Researcher: A glutamine on a helix of the target, the Bacteroidota UPF0102 protein UZ11_BCD004000653, lies against this nanobody's CDR1 and CDR2 loops.

Target: MKSNRLIGEKGESIACQYLIEHGYTLLERNWTVGHKEIDIICKDDDLYVFVEVKTRKVLKQGLPEESISEQKIKSVTDAALIFLEDKKYKDIRFDVISIILKNESQFELLHIKDAFY

Starting nanobody: EVQLLESGGGLVQAGDSLRLSCAASGRTFSISAMGWFRQAPGKEREFVAAILLIFGTTYYADSVKGRFTISRDNAKNTVYLQMNSLKPEDTAIYYCAAAPFPTSGGSFPPEEFGYWGQGTQVTVSS

Co-folded model of the target and the binder:
Amino acid sequence: MKSNRLIGEKGESIACQYLIEHGYTLLERNWTVGHKEIDIICKDDDLYVFVEVKTRKVLKQGLPEESISEQKIKSVTDAALIFLEDKKYKDIRFDVISIILKNESQFELLHIKDAFY
Amino acid sequence: EVQLLESGGGLVQAGDSLRLSCAASGRTFSISAMGWFRQAPGKEREFVAAILLIFGTTYYADSVKGRFTISRDNAKNTVYLQMNSLKPEDTAIYYCAAAPFPTSGGSFPPEEFGYWGQGTQVTVSS
């Protein structure tokens, strides 16, 4: 059985490659400030997008996108503002990419745009 | 661990074509990109081509664009480098490489690749 860390790393790789394939510019992965972490920071043209990646195996209960606590939302939004302190921007977006790993080569992916604020 | 085995090198004449293969074995779940680097005598190892294994996005060094094509056979965990219109300056040892996380948007520095093959010689005579 694959470790939870390995499963999470695979999910993040899938999410990064999905965003690249869909025309996003990848800026950062696993960006940290203090105790806060943002899984992926990217741009859709001029729009900054902060992405939380949730990964589950098909044998686990629940869907990955169901469990973003208010505490996690606060942490990600605070970190995003710190990231943007030295940048010009008009708007930002917070997304979730939900991934269900079915086996070594198969997955299901849902990109939830504007998932929280 | 991941093991990479290159094949397909050889001696050819300028203008010829050659196809390199790289078979990956072991813990292939943990890799997300594969590619090719080359090293001519007395020079630094340089990026040639890469493919992202999930969606098949490809990247090429400017010196090989239009002449080389990277591809993958998912069922065989194998990547290929089709090299057309070969030139003497393509002479090098070609190395297959694999990485867990090439997330740098088209930048493929050798230090991001954790697994390397032993290399296969390509010699292009004029």
């Amino acid at each position: 059985m694959k470790s939870n860390r390995l499963i999470g790393e695979k999910g993040e790789s899938i999410a990064c490659q999905y965003l690249i394939e869909h025309g996003y510019t990848l800026l950062e992965r696993n960006w940290t400030v203090g105790h806060k972490e943002i899984d992926i920071i990217c741009k859709d043209d001029d729009l900054y997008v902060f992405v939380e990646v949730k990964t589950r195996k098909v044998l686990k209960q629940g869907l990955p996108e169901e469990s973003i606590s208010e505490q996690k939302i606060k942490s990600v939004t605070d970190a995003a503002l710190i990231f943007l302190e030295d940048k010009k921007y008009k708007d930002i977006r917070f997304d979730v990419i939900s991934i269900i790993l079915k086996n070594e080569s198969q997955f299901e992916l849902l990109h939830i745009k504007d998932a929280f604020y | 661990e991941v093991q990479l085995l290159e094949s397909g090198g050889g001696l050819v004449q300028a203008g010829d074509s050659l196809r390199l293969s790289c078979a990956a074995s072991g813990r292939t779940f943990s890799i997300s990109a594969m590619g090719w680097f080359r090293q001519a005598p007395g020079k630094e190892r340089e990026f040639v081509a890469a493919i992202l294994l999930i969606f098949g996005t490809t990247y090429y060094a400017d010196s090989v664009k239009g002449r080389f094509t990277i591809s993958r056979d998912n069922a065989k965990n194998t990547v290929y480098l089709q090299m057309n219109s070969l030139k003497p300056e393509d002479t090098a040892i070609y190395y297959c490489a694999a990485a867990p996380f090439p997330t740098s948007g088209g930048s493929f520095p050798p230090e991001e690749f954790g697994y390397w093959g032993q290399g296969t010689q390509v010699t292009v005579s004029s």

Modeller: That is target Gln17, with numbering sequential along each chain rather than by an antibody scheme. All structures and binding effects here are computed estimates, not measurements.

Researcher: Is binding preserved with Leu52Ser and Pro100Gln in the binder?

Modeller: No, it's predicted to fall sharply. Leu52 rests against target Gln17 and Ile20, while Pro100 grazes target Ser13. The variant has no reliable pose, perhaps partly because serine cannot cover that nonpolar isoleucine. The starting design remains the parent sequence.

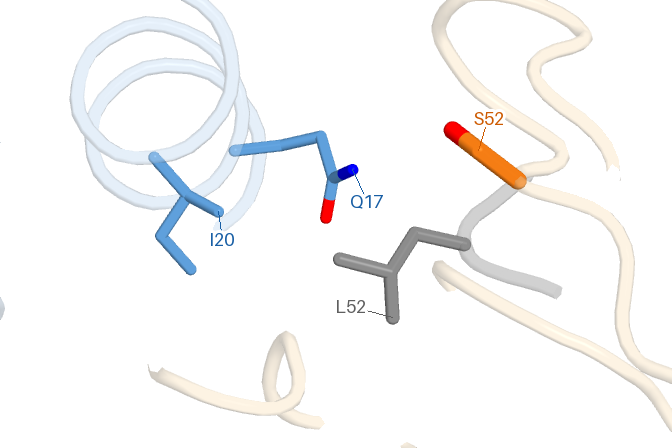
Leu52Ser beside target Gln17 and Ile20, with the old side chain gray, the new one orange and target residues blue. Dashes in these pictures mark polar contacts in a single prediction; only those that persist from model to model count as bonds in the text.

Researcher: Are Phe29Tyr, Leu52Thr and Phe55Met favourable or unfavourable?

Modeller: Strongly unfavourable in the prediction. Phe29 lies against target Lys2, Leu6 and Lys10, and Phe55 against target Gln17, Tyr18, Glu21 and Phe107. Altering both while shortening Leu52 may loosen the packing, and no clear placement emerges.

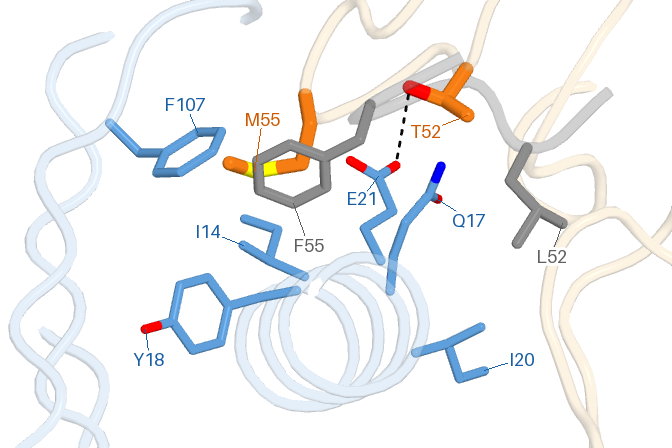
Phe55Met and Leu52Thr near target Gln17, Tyr18, Ile20 and Phe107.

Researcher: Assume Phe29Glu, Leu52Gly and Phe55Val are introduced. Is binding predicted to drop?

Modeller: Yes, steeply. The same positions lose much of their hydrophobic surface, which plausibly explains why docking becomes uncertain.

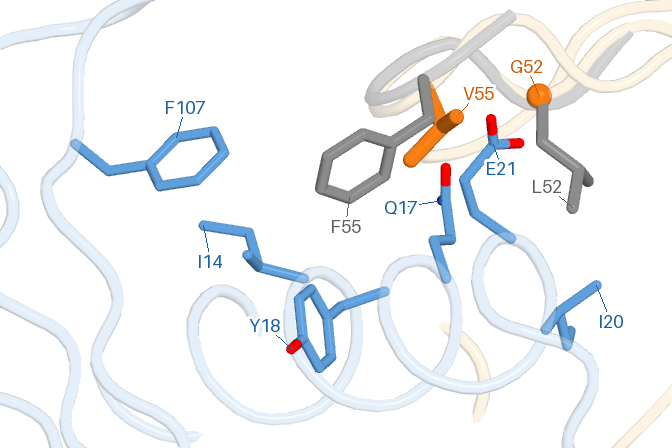
Phe55Val and Leu52Gly overlaid on the parent pose, near target Gln17, Ile20 and Phe107.

Researcher: Say we engineer in Phe29Pro, Ile54Asn and Thr103Leu. Gain, loss or no real change?

Modeller: A large predicted loss, with no dependable pose. Ile54 touches target Ile14, Gln17 and Phe107, whereas Thr103 has no steady partner. Losing nonpolar packing or constraining CDR1 with proline could each contribute.

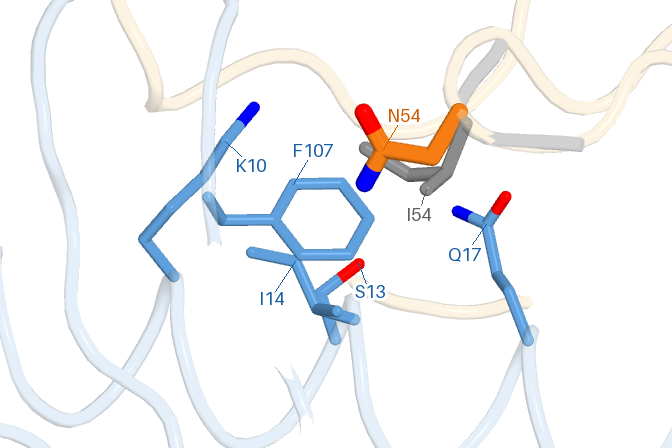
Ile54Asn overlaid on the parent pose, near target Ile14, Gln17 and Phe107.

Researcher: Is binding preserved with Thr103Ser and Ser104Asn?

Modeller: Preserved and improved, by prediction. In CDR3, Ser104 has no stable contact, but the longer asparagine hydrogen-bonds to the backbone of target Leu27. That may outweigh binder Ser32 losing its backbone hydrogen bond to target Gln17. Position 103 stays unengaged. Both substitutions enter the parent sequence.

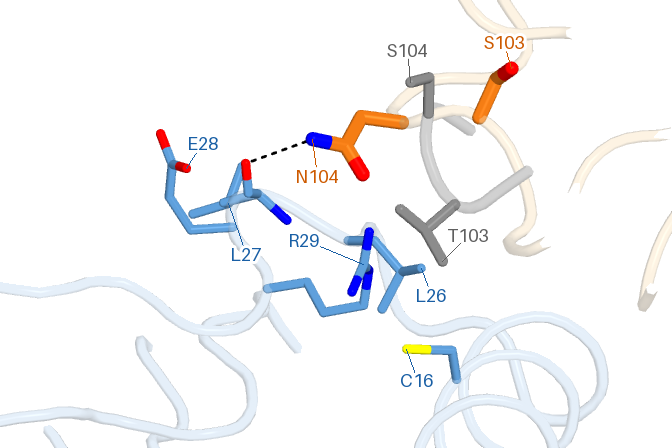
Ser104Asn and Thr103Ser near target Leu26, Leu27, Glu28 and Arg29.

Researcher: State whether Ile54Thr, Phe101Ile and Gly105Arg are favourable or unfavourable.

Modeller: Very unfavourable, as modelled. In the parent, Phe101 spans target Glu9, Glu12, Ser13 and Arg29, Gly105 brushes target Leu26, and Ile54 meets target Ile14, Gln17 and Phe107. The variant cannot be placed reliably, so its contacts offer no explanation.

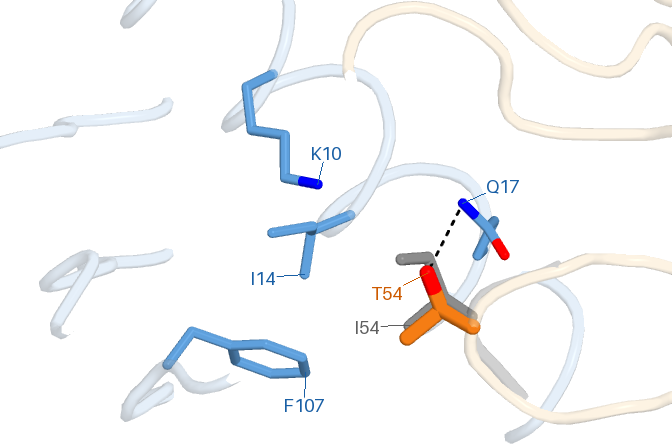
Ile54Thr near target Lys10, Ile14, Gln17 and Phe107.

Researcher: Assume Ala33Gln, Ile54Thr and Phe101Ile are introduced. Does predicted binding drop?

Modeller: No, it's predicted to rise. Thr54 keeps the backbone hydrogen bond to target Gln17 and the contact with target Phe107, and its hydroxyl adds a bond to that glutamine. Ile101 sits against target Leu26 and Arg29.

The pose shifts: binder Arg27 forms a salt bridge with target Glu9, and binder Ser30 and Ile31 gain backbone hydrogen bonds to target Arg29 and Ser13, respectively. Binder Asn104 loses its bond to target Leu27. Position 33 has no steady contact before or after, so the contrast with the previous design is unexplained. All three substitutions carry forward.

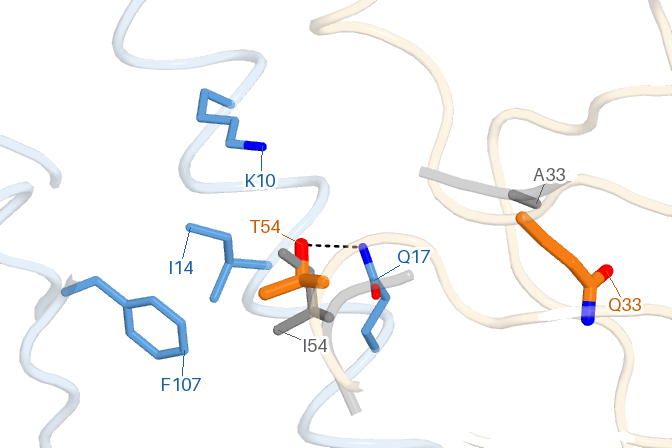
Ile54Thr and Ala33Gln, shown with target Ile14, Gln17 and Phe107.

Researcher: Say we add Ile31Leu, Thr58Ala and Gly105Arg. Gain, loss or no real change?

Modeller: A predicted gain. Leu31 gives up the backbone bond and only skims target Ser13 and Gln17, position 58 stays unengaged, and Arg105 just reaches target Ile20.

The benefit may come from CDR1 settling along the helix. Binder Phe29 gains a backbone hydrogen bond to target Lys10, while binder Ser30 meets target Glu9 and moves its backbone bond from target Arg29 to Ser13. Binder Leu52 and Ile101 lose contact with target Glu21 and Leu26, respectively. This becomes the parent sequence.

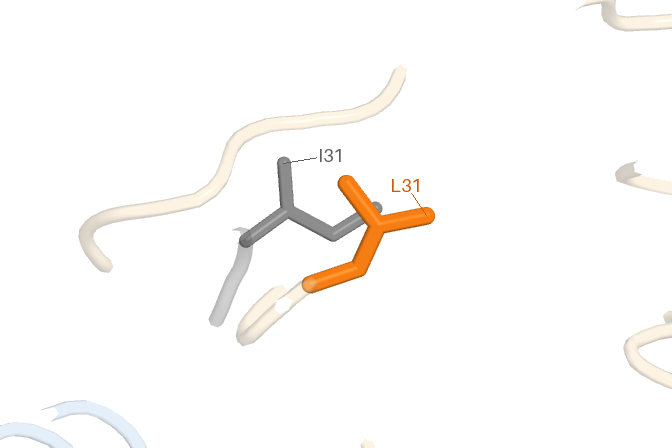
Ile31Leu, with no target residue close enough to draw.

Researcher: Is binding preserved with Leu52Phe, Leu53Ile and Pro102Ile?

Modeller: No, predicted binding is much reduced, and the pose is unresolved. Leu52 now touches the target only lightly, but Leu53 makes a backbone hydrogen bond to target Gln17, and Pro102 nestles among target Cys16, Gln17, Ile20 and Leu26. Isoleucine is also nonpolar, so proline's compact, rigid ring may be what suits that spot.

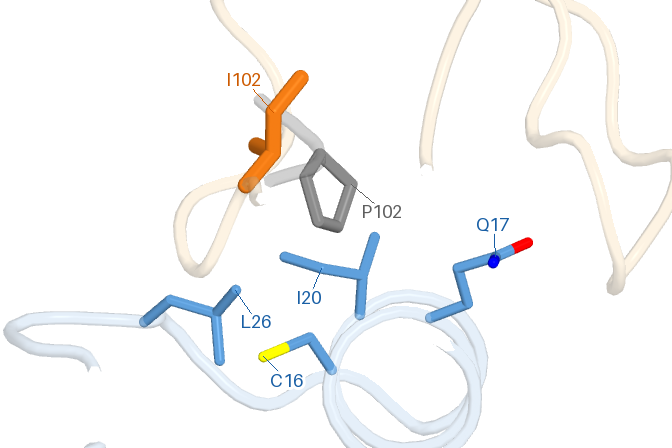
Pro102Ile overlaid on the parent pose, near target Cys16, Gln17, Ile20 and Leu26.

Researcher: Are Ser32Tyr and Ile101Glu favourable or unfavourable?

Modeller: Markedly unfavourable in the prediction, with no settled pose. Ser32 hydrogen-bonds to target Ser13 and lies against target Gln17, where tyrosine may not fit. Ile101 leans on target Arg29. Glutamate could in principle pair with that arginine, but no such benefit shows here.

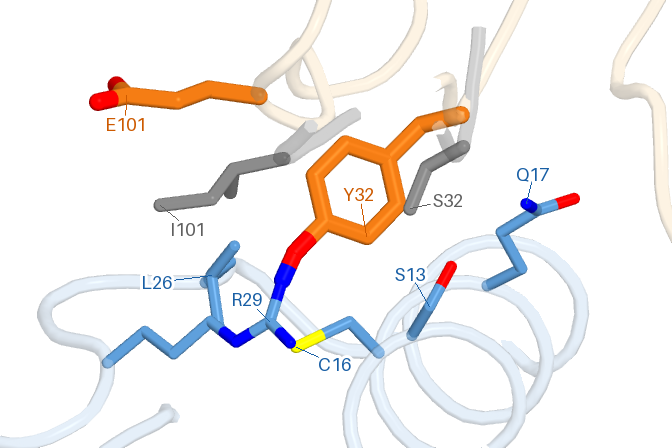
Ser32Tyr and Ile101Glu near target Ser13, Gln17 and Arg29.

Researcher: Assume Ser30Arg, Ser32Tyr and Phe55His are introduced. Is binding expected to drop?

Modeller: Yes, it's expected to drop heavily, and no trustworthy pose remains. Both serines sit close to target Ser13, so larger residues may crowd the helix. Histidine also offers a smaller, more polar ring to target Tyr18 and Phe107.

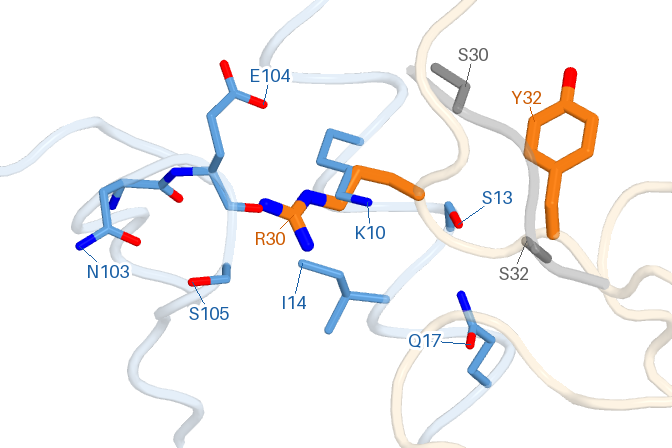
Ser30Arg and Ser32Tyr overlaid on the parent pose, near target Lys10, Ser13, Ile14 and Gln17.

Researcher: Say we make Phe55Leu and Pro102Lys. Gain, loss or no real change?

Modeller: A large computed loss, with docking uncertain. Leucine removes the aromatic ring beside target Tyr18 and Phe107, and lysine would bring a charge to target Ile20 and Leu26. Either could be responsible.

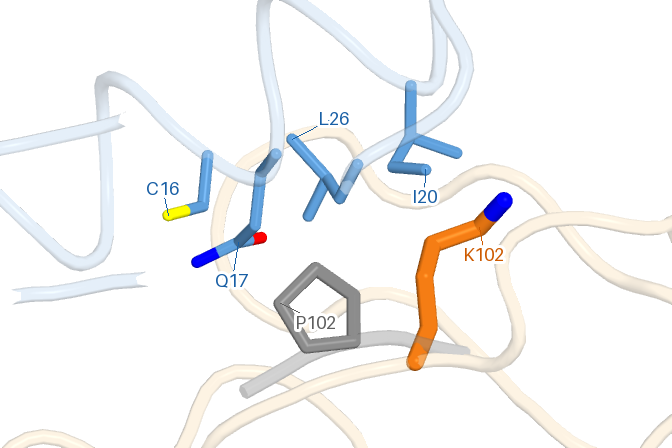
Pro102Lys overlaid on the parent pose, near target Cys16, Gln17, Ile20 and Leu26.

Researcher: Is binding preserved with Ser30Phe, Ser32Arg and Leu53Tyr?

Modeller: No, it's predicted to be far weaker. The original residues hydrogen-bond to target Ser13 or Gln17. Added bulk may hold the loops too far from the helix, though there is no firm pose to confirm it.

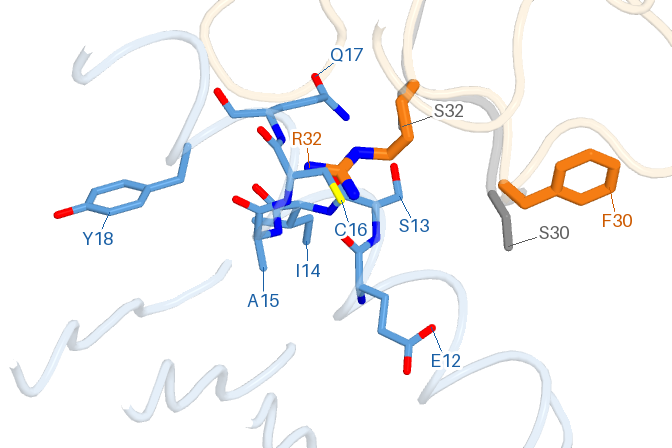
Ser32Arg and Ser30Phe overlaid on the parent pose, near target Ser13, Cys16 and Gln17.

Researcher: State whether Leu52Asn and Asn104Val are favourable or unfavourable.

Modeller: Strongly unfavourable, as computed, with no convincing placement. In this parent, Asn104 lies along target Thr25 and Leu26 and hydrogen-bonds to the latter's backbone, which valine's side chain cannot do. Making Leu52 polar beside target Ile20 may also cost something.

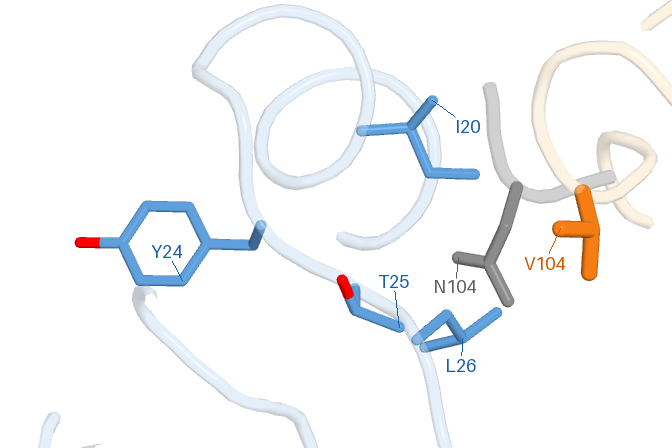
Asn104Val near target Ile20, Tyr24, Thr25 and Leu26.

Researcher: Assume Phe55Ile and Ile101Phe are introduced. Is binding predicted to drop?

Modeller: Yes, predicted to drop greatly. Ile55 still meets target Gln17, Tyr18 and Glu21 and adds a backbone bond to that glutamine, but loses target Phe107. Phe101 keeps target Arg29 and adds target Cys16 and Leu26.

Binder Leu52 gains packing against target Gln17, and binder Thr54 a hydrogen bond to target Lys10. However, binder Phe29 and Ser30 lose their backbone bonds to the helix, and binder Pro102 loses target Gln17. The new contacts apparently fail to compensate.

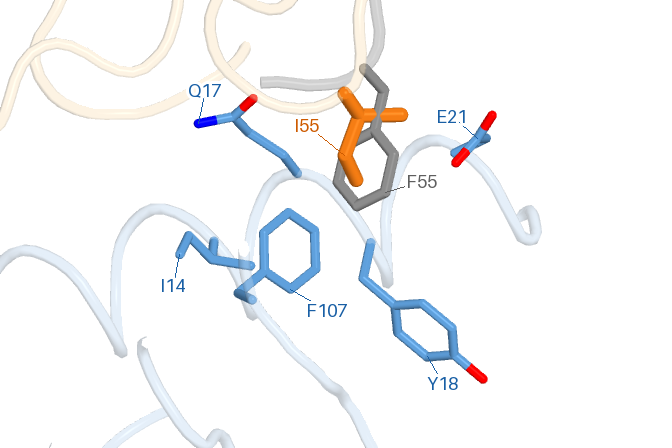
Phe55Ile near target Gln17, Tyr18, Glu21 and Phe107.

Researcher: Say we engineer in Tyr59Ser and Pro102Lys. Gain, loss or no real change?

Modeller: A large predicted loss, without a credible pose. Tyr59 only grazes target Ile20, so the likelier cause is replacing the well-packed Pro102 with a long, charged side chain.

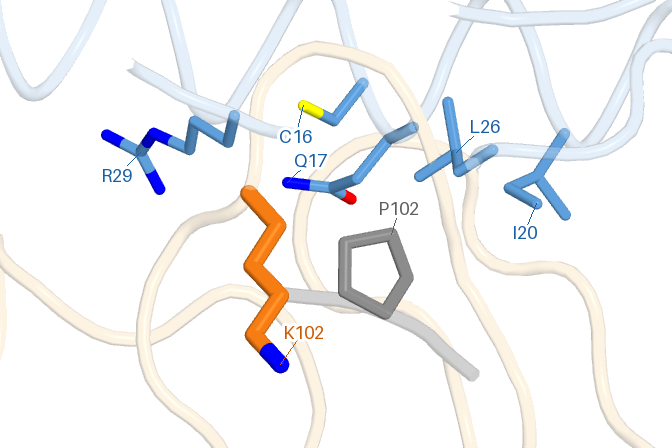
Pro102Lys overlaid on the parent pose, near target Cys16, Ile20, Leu26 and Arg29.

Researcher: Which design is best overall?

Modeller: The one carrying Ile31Leu, Ala33Gln, Ile54Thr, Thr58Ala, Phe101Ile, Thr103Ser, Ser104Asn and Gly105Arg. It is predicted to be far better than the start, with a confidently modelled interface.

Final nanobody: EVQLLESGGGLVQAGDSLRLSCAASGRTFSLSQMGWFRQAPGKEREFVAAILLTFGTAYYADSVKGRFTISRDNAKNTVYLQMNSLKPEDTAIYYCAAAPIPSNRGSFPPEEFGYWGQGTQVTVSS

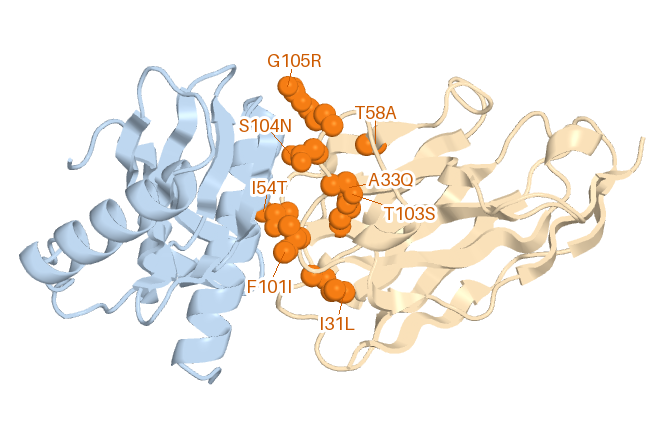
The final complex, with the target pale blue, the binder pale orange and side chains that differ from the start as orange spheres.

Researcher: What does this target want from a binder?

Modeller: The predictions favour hydrogen bonds to target Ser13 and Gln17, flanked by hydrophobic packing. In CDR1, that means phenylalanine at 29 and small serines at 30 and 32. In CDR2, it means backbone bonds from 53 and 54, a threonine hydroxyl at 54, and phenylalanine at 55 against target Tyr18 and Phe107. In CDR3, Pro100 and Ile101 engage target Arg29, Pro102 covers the patch around target Ile20 and Leu26, and Asn104 bonds to the target strand's backbone.

They disfavour bulk at binder positions 30 and 32, charge at 102, and replacing Phe29, Leu52, Phe55 or Asn104. Since every design combines substitutions, these preferences for individual positions remain inferences.